The starting design is a nanobody (VHH) of 122 residues directed at a DUF3175 domain-containing protein, of which the sequence below may be just one domain.

Target sequence: MDLEPGVFIGTDPRKIALSLKHSADSSYRCKAGPFVSAMAMLNFYINRAGKHLSVQQREILEKAKDELRKLYGK

Starting nanobody: QVQLQESGGGLVQAGGSLRLSCAASGSISSNYDMGWYRQAPGKEREFVATITSGGSTNYADSVKGRFTISRDNAKNTVYLQMNSLKPEDTAVYYCAVKDYTDSTGLSASLYWGQGTQVTVSS

Predicted structure:
Amino acid sequence: MDLEPGVFIGTDPRKIALSLKHSADSSYRCKAGPFVSAMAMLNFYINRAGKHLSVQQREILEKAKDELRKLYGK
Amino acid sequence: QVQLQESGGGLVQAGGSLRLSCAASGSISSNYDMGWYRQAPGKEREFVATITSGGSTNYADSVKGRFTISRDNAKNTVYLQMNSLKPEDTAVYYCAVKDYTDSTGLSASLYWGQGTQVTVSS
Repeated sequence: MDLEPGVFIGTDPRKIALSLKHSADSSYRCKAGPFVSAMAMLNFYINRAGKHLSVQQREILEKAKDELRKLYGK
Repeated sequence: QVQLQESGGGLVQAGGSLRLSCAASGSISSNYDMGWYRQAPGKEREFVATITSGGSTNYADSVKGRFTISRDNAKNTVYLQMNSLKPEDTAVYYCAVKDYTDSTGLSASLYWGQGTQVTVSS
């Protein structure tokens, strides 16, 4: 699964979610499905970035989870 | 190229404990994150815990204080210590690995185990 450059440093939660959805939907080998894969990529990034995320960027990424759910009808 | 095998699931009484293990085998890089997800019947698969290659952890709010994720990098194995189990913890638990396959960090392979059943009786 190939992510777009700079996807996680953006400031628009919906654009982040759209980028993740595009990457996940374009993958032919998402065994768990594209929503599960996109959400997992986002959760793994948040944990890896950890304390290096500003409060603002963490909030943006958490809102991106909600936008991702909306995009997949969850 | 990576295969994940979970173990340690089973039937346990509420208030009990279980320890899950997940061993990664095959061609895996030196830079990968591991995690646990779970799926109860009729629900979406949900995040439980993750641990980075450097040991940083993150937990879902519903499991904080009860579950502990750890890893043994020499064995390519992740663990989930589950204490104070509740009936609502009943689910299939899936191991996940995010393996970074290039130097940019933008290309990664996501691997899933087949899952192990955890059943918590009241």

Residues are numbered sequentially along each chain, without an antibody numbering scheme. All structures and binding effects described here are computed rather than measured.

The nanobody lies along a helical stretch of the target. Its framework residues Y37, R45 and W112 cover the surface around target V36 and A40, while its CDR3 residues A96, K98 and L110 gather on target F44. Further along, CDR2 hydrogen-bonds to target N47, and CDR1 residue D33 forms a salt bridge with target R48. CDR3 also reaches the target's N-terminal loop, where binder L106 and A108 make backbone hydrogen bonds.

Each variant is built on, and compared with, the best design so far, called the parent. Edits are always in the binder.

## Variant 1: positions 34, 52 and 107

The edits are M34->G, T52->Y and S107->R, one in each CDR. In the parent, M34 grazes target F44, T52 rests against target N47 and R48, and S107 hydrogen-bonds to target D2.

The combination is predicted to be severely damaging and is dropped. No reliable pose emerges, so there are no new contacts to read. Glycine may loosen CDR1, or tyrosine may crowd the target helix, but the effects cannot be separated.

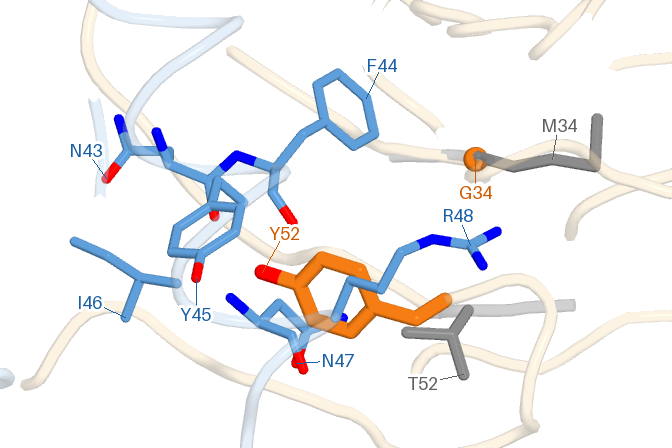
T52->Y and M34->G are laid onto the parent's pose near target F44, N47 and R48, with old side chains in gray, new ones in orange and target residues in blue. In every panel, a dashed line is a polar contact in that particular model; some don't hold up in repeat predictions, and the text doesn't count them.

## Variant 2: position 110

L110->P replaces a CDR3 leucine that lies against target S37 and F44.

Predicted affinity decreases sharply, and the parent stands. The model cannot place this variant with confidence. Proline shortens the hydrophobic side chain, removes the backbone NH and restricts the chain's shape, any of which could matter here.

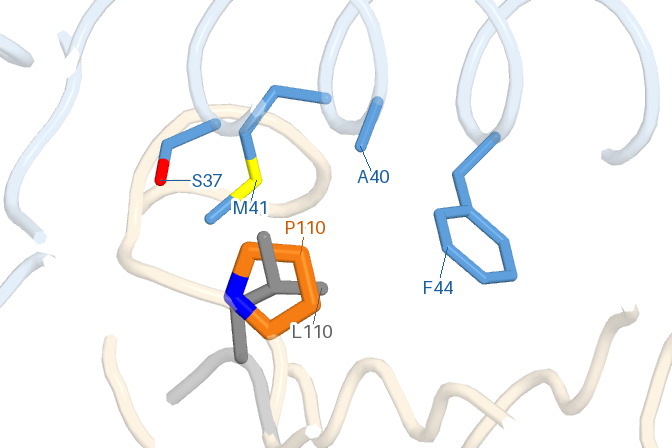
L110->P is laid onto the parent's pose beside target S37, A40, M41 and F44.

## Variant 3: positions 34 and 106

M34->A is paired with L106->F. M34 has only marginal contact with target F44, whereas L106 touches target P5 and makes a backbone hydrogen bond with target L3.

The pair is favored by the calculation and becomes the new parent. A34 remains marginal, and F106 leans on target L3 without the earlier backbone bond. Binder S53 gains a hydrogen bond to target R48, while binder Y37 leaves target F44. An aromatic ring may suit the nonpolar side chains of the N-terminal loop, although neither edit is tested alone.

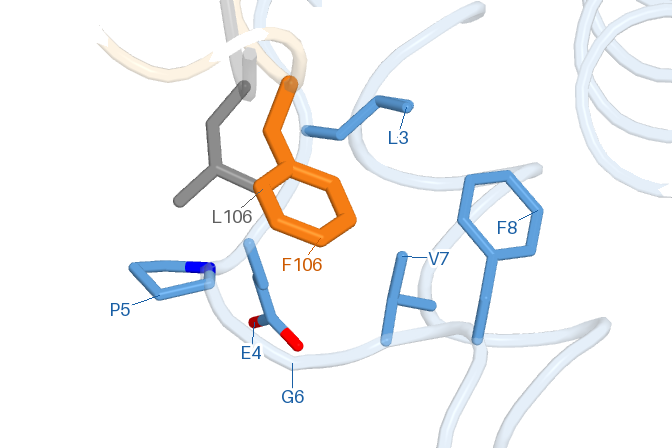
L106->F is shown beside target residues L3 to F8.

## Variant 4: position 32

Y32->D puts a negative charge in CDR1, where the tyrosine only brushes target R48.

This edit is predicted to weaken binding and is not kept. D32 stays at the fringe of the arginine and forms no salt bridge. Binder D33 and Y37 gain some packing, but binder T50 loses its hydrogen bond to target N47, and binder T52 draws away from target N47 and R48. The tyrosine may help position the neighboring loops.

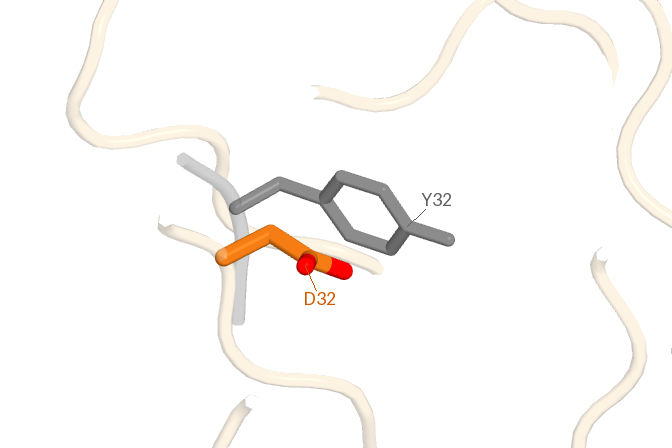
Y32->D is shown with no target residue close enough to be drawn.

## Variant 5: positions 98, 103 and 108

The edits K98->A, S103->P and A108->G all fall in CDR3. K98 lies against target M41 and F44, while S103 and A108 have no stable target contact in the current parent.

Predicted affinity increases, and all three edits are carried forward. The pose shifts, with A98 still touching target M41 and F44. The backbone of P103 now hydrogen-bonds to target R48, and that of G108 to the backbone of target L3. Binder N31 switches to a backbone bond with target R48, while binder F47 and T50 lose their respective contact with target N43 and hydrogen bond to target N47.

Alanine plausibly spares a charge near a hydrophobic patch, proline may steady the loop, and glycine may allow a closer approach. The credit belongs to the set as a whole.

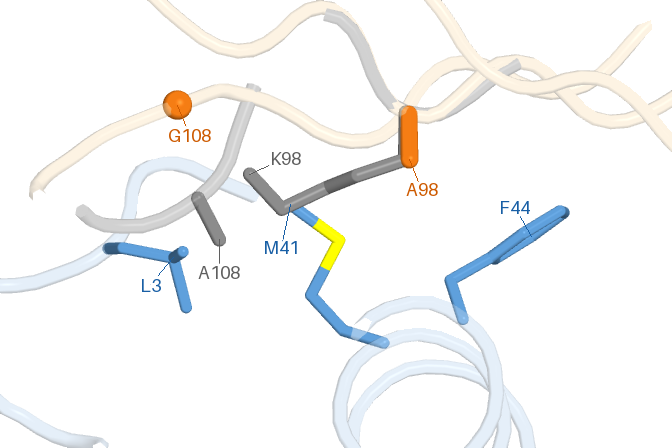
A108->G and K98->A are shown near target L3, M41 and F44, with the old binder laid onto the new pose.

## Variant 6: positions 96, 110 and 111

This variant combines A96->S, L110->T and Y111->W. A96 touches target F44, and Y111 rests on target R29. L110 now contacts target M1, S37, M41 and F44, and its backbone hydrogen-bonds to that of M1.

The calculation strongly disfavors the set, which is discarded. No dependable pose is found. Placing hydroxyl groups against the largely nonpolar patch around target F44 is a likely cost, though the larger ring at 111 could also contribute.

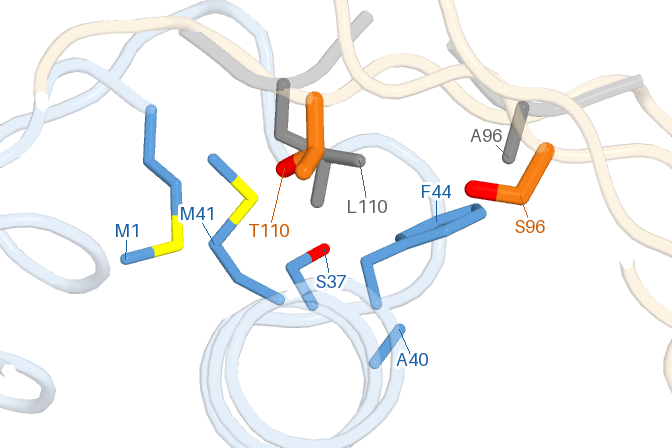
L110->T and A96->S are shown near target M1, S37, M41 and F44.

## Variant 7: positions 98, 103 and 106

Here the edits are A98->L, P103->S and F106->G. A98 sits on target M41 and F44, and the P103 backbone bonds to target R48. F106 covers target P5 and G6, with a backbone hydrogen bond to G6.

These changes are predicted to be damaging, so the parent is retained. L98 touches the same residues as alanine, but S103 and G106 make no lasting target contact. Binder N31 also loses its backbone bond to target R48. Renewed CDR2 contacts with target N47 and R48 apparently do not make up for a CDR3 that has lost some of its grip.

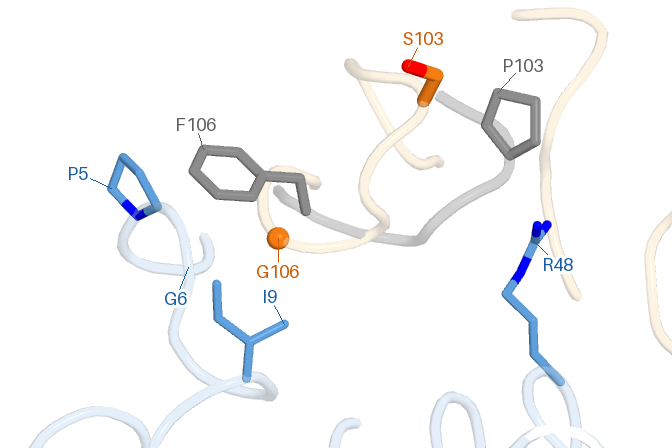
F106->G and P103->S are shown near target P5, G6, I9 and R48.

## Variant 8: positions 33 and 108

D33->Y comes with G108->R. D33 contacts target F44 and forms the salt bridge to target R48, while G108 bonds backbone to backbone with target L3.

Binding is predicted to weaken greatly, and both edits are rejected. The complex has no trustworthy pose. Tyrosine cannot form the salt bridge, and arginine adds bulk where the backbone approaches the target, so either could be responsible.

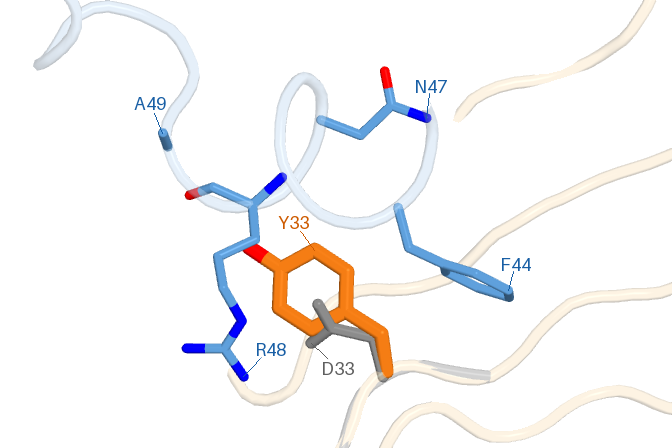
D33->Y is laid onto the parent's pose near target F44, N47 and R48.

## Variant 9: positions 98 and 99

A98->L is combined with D99->N. A98 contacts target M41 and F44, whereas D99 has no persistent contact with the target.

The pair is strongly disfavored by the calculation and is not adopted. L98 keeps the same partners and N99 gains none, but the pose moves. Backbone hydrogen bonds from binder N31 and P103 to target R48 disappear, as does that from binder F106 to target G6. Despite added contacts from binder F47, T50 and T52, the binder seems less well seated, perhaps because leucine needs more room.

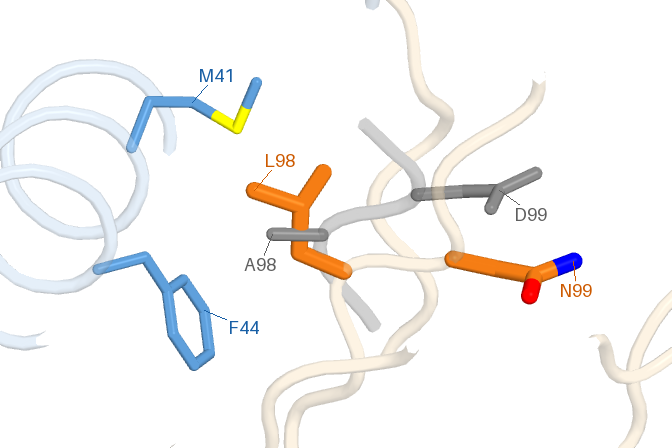
A98->L and D99->N are shown with target M41 and F44.

## Variant 10: position 99

D99->N is made alone, removing a negative charge from a residue with no stable target contact.

The edit is predicted to be advantageous, and this variant becomes the parent. N99 makes no steady contact either, so the contacts do not explain the gain. An effect on loop shape or overall charge is possible.

This design differs from variant 9 only at position 98, which isolates leucine as the cause of that predicted loss. The original lysine is long but flexible, whereas branched leucine may fit poorly against target M41 and F44.

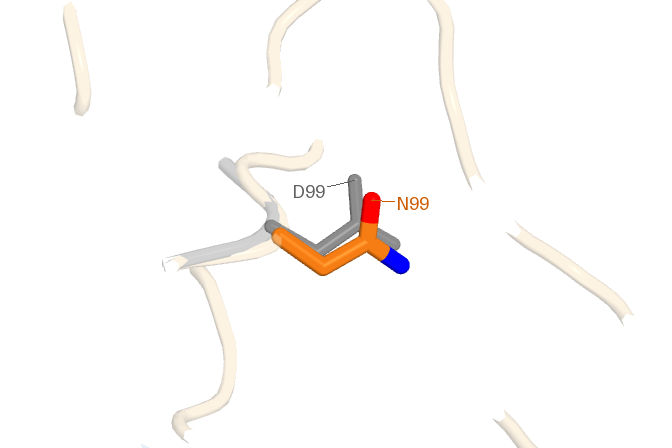
D99->N is shown with no target residue near enough to be drawn.

## Variant 11: positions 52 and 107

The edits are T52->E and S107->L. T52 now only skims target N47 and R48, and S107 lies against target P5.

Predicted affinity decreases, leaving the parent in place. E52 touches target R48 without forming a salt bridge, and L107 simply takes over the contact with target P5. The contacts offer no clear cause for the loss, but they show that an acid beside an arginine need not pair with it.

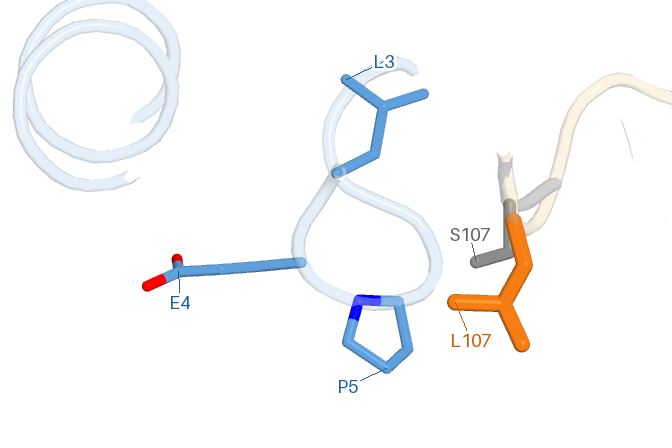
S107->L is shown beside target L3, E4 and P5.

## Variant 12: positions 98 and 106

A98->L is joined by F106->Y. A98 rests on target M41 and F44, while F106 lies over target P5 and G6 and bonds to the G6 backbone.

The calculation predicts a large loss of affinity, and the edits are set aside. L98 retains its partners, but Y106 only grazes target L3, G6, I9 and Y45. Binder N31 and P103 lose their backbone bonds to target R48, and binder L110 no longer packs against target M1. Leucine at 98 may account for much of this, so the tyrosine cannot be judged separately.

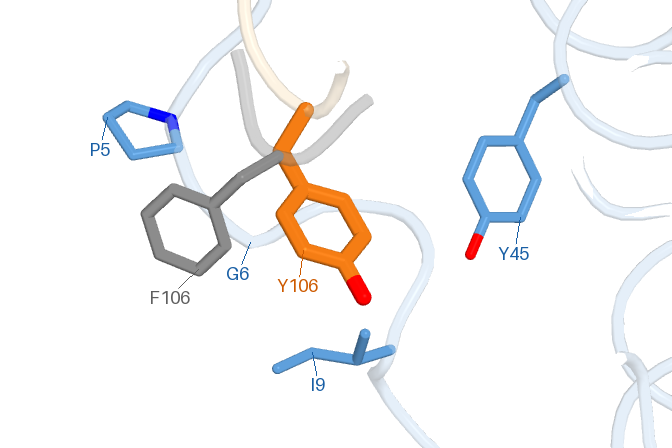
F106->Y is shown near target P5, G6, I9 and Y45.

## Variant 13: positions 105 and 108

G105->W and G108->R replace two CDR3 glycines. G105 lightly touches target F8, Y45 and R48, and G108 makes its backbone bond with target L3.

Together they are predicted to be highly damaging and are not carried forward. W105 leans on target R48. R108 contacts target M41, and its backbone bonds to target M1 instead of L3. Binder A98 loses target M41, and binder S53 loses its hydrogen bond to target R48. Although other contacts form, the large side chains probably displace the loop from its close fit.

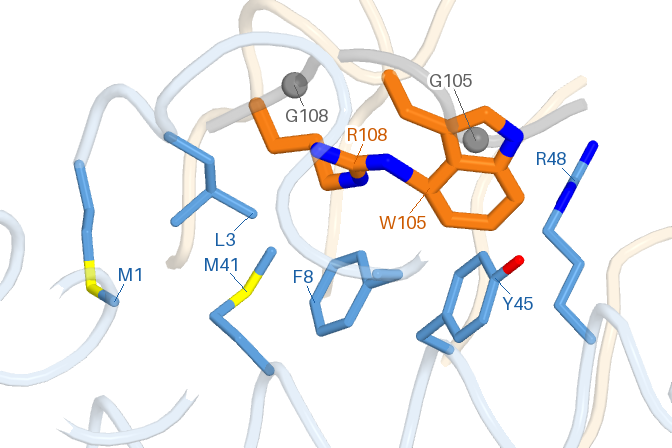
G108->R and G105->W are shown among target M1, L3, F8, M41, Y45 and R48.

## Variant 14: positions 33, 100 and 108

This variant carries D33->E, Y100->H and G108->I. D33 touches target F44 and pairs with target R48, Y100 rests against that arginine, and G108 bonds to the backbone of target L3.

The set is heavily disfavored by the calculation, so the parent stays. E33 preserves the salt bridge, but H100 hardly reaches target R48, and binder N31 and S53 lose their hydrogen bonds to it. I108 presses on target L3 and M41, with its backbone bond moved to target M1. Both a looser hold on the arginine and crowding at 108 could contribute.

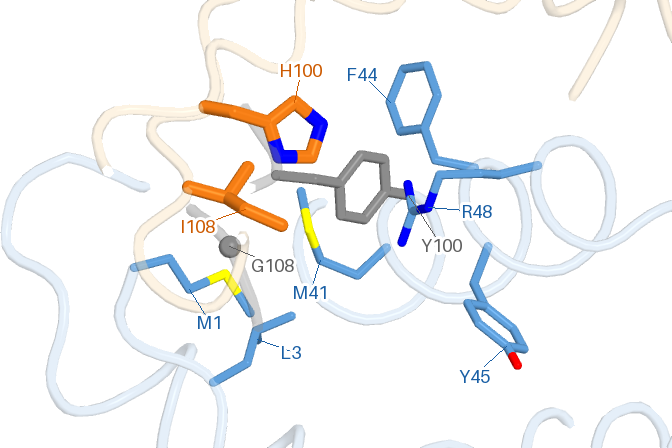
G108->I and Y100->H are shown near target M1, L3, M41, F44, Y45 and R48.

## Variant 15: position 102

D102->W replaces a CDR3 aspartate that has only a glancing contact with target R48.

This single edit is predicted to weaken binding greatly and is discarded. W102 remains peripheral, while neighboring binder P103 loses its backbone bond to target R48. The aspartate may shape this turn or complement the arginine's charge from a distance.

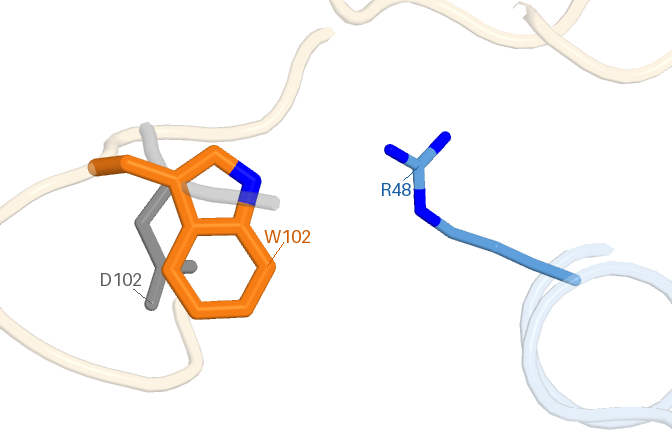
D102->W is shown with target R48.

## Variant 16: position 108

G108->N adds a modest polar side chain where the glycine backbone bonds to target L3.

Predicted affinity decreases steeply, and the parent is kept. N108 only brushes target M1, L3 and M41, and the backbone bond is gone. Binder A98 loses target M41, and binder S53 loses its bond to target R48. Because this edit stands alone, it is the clearest sign that position 108 has little room for a side chain.

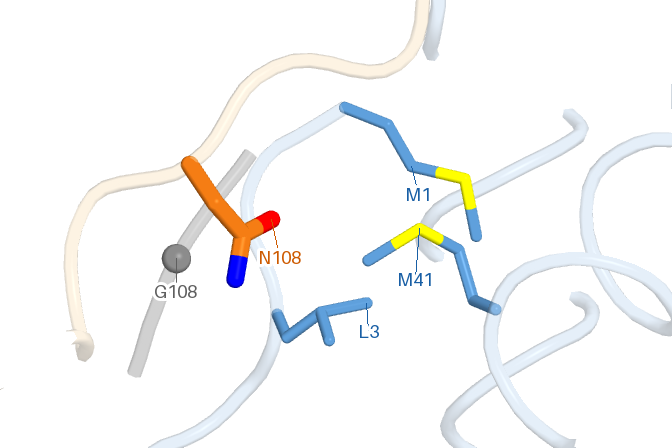
G108->N is shown near target M1, L3 and M41.

## The resulting design

The best design overall is variant 10, which carries M34->A, K98->A, D99->N, S103->P, L106->F and A108->G. Its interface is modelled with confidence, and it is predicted to bind much more strongly than the starting nanobody.

Final sequence: QVQLQESGGGLVQAGGSLRLSCAASGSISSNYDAGWYRQAPGKEREFVATITSGGSTNYADSVKGRFTISRDNAKNTVYLQMNSLKPEDTAVYYCAVANYTDPTGFSGSLYWGQGTQVTVSS

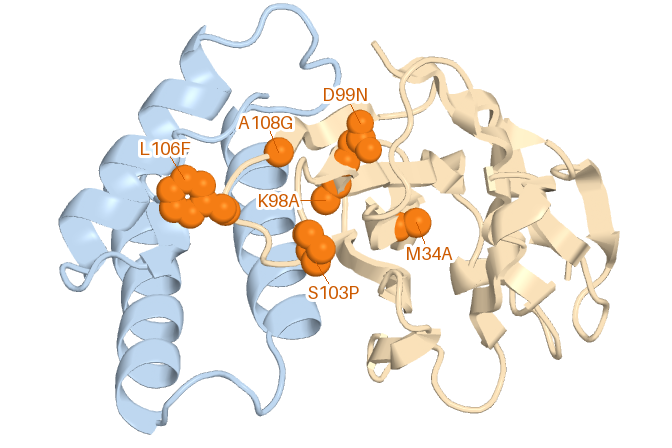
The whole final complex shows the target in pale blue and the binder in pale orange, with side chains that differ from the start as orange spheres.

## What this target wants from a binder

The predictions favor a close, nonpolar fit around target M41 and F44, supplied by small alanines at binder positions 96 and 98 and leucine at 110. Framework residues Y37, R45 and W112 extend the binder's coverage over target A32, V36 and A40. Leucine at 98 and proline at 110 are to be avoided, and polar replacements at 96 and 110 look risky, though they are only tested together.

Target R48 is the main polar anchor. The favored design meets it with an acid at 33, an aromatic ring at 100, and hydrogen bonds from binder S53 and the backbones of binder N31 and P103. Extra acids at 32 or 52 form no new salt bridge. Nearby in CDR3, the calculation prefers aspartate to tryptophan at 102, and neutral asparagine to aspartate at 99.

The target's N-terminal loop is held largely through backbone hydrogen bonds from binder positions 106, 108 and 110. Here the predictions favor phenylalanine at 106 and glycine at 108. Every variant with asparagine, isoleucine or arginine at 108 is strongly disfavored, which suggests keeping this position small enough for the two backbones to meet.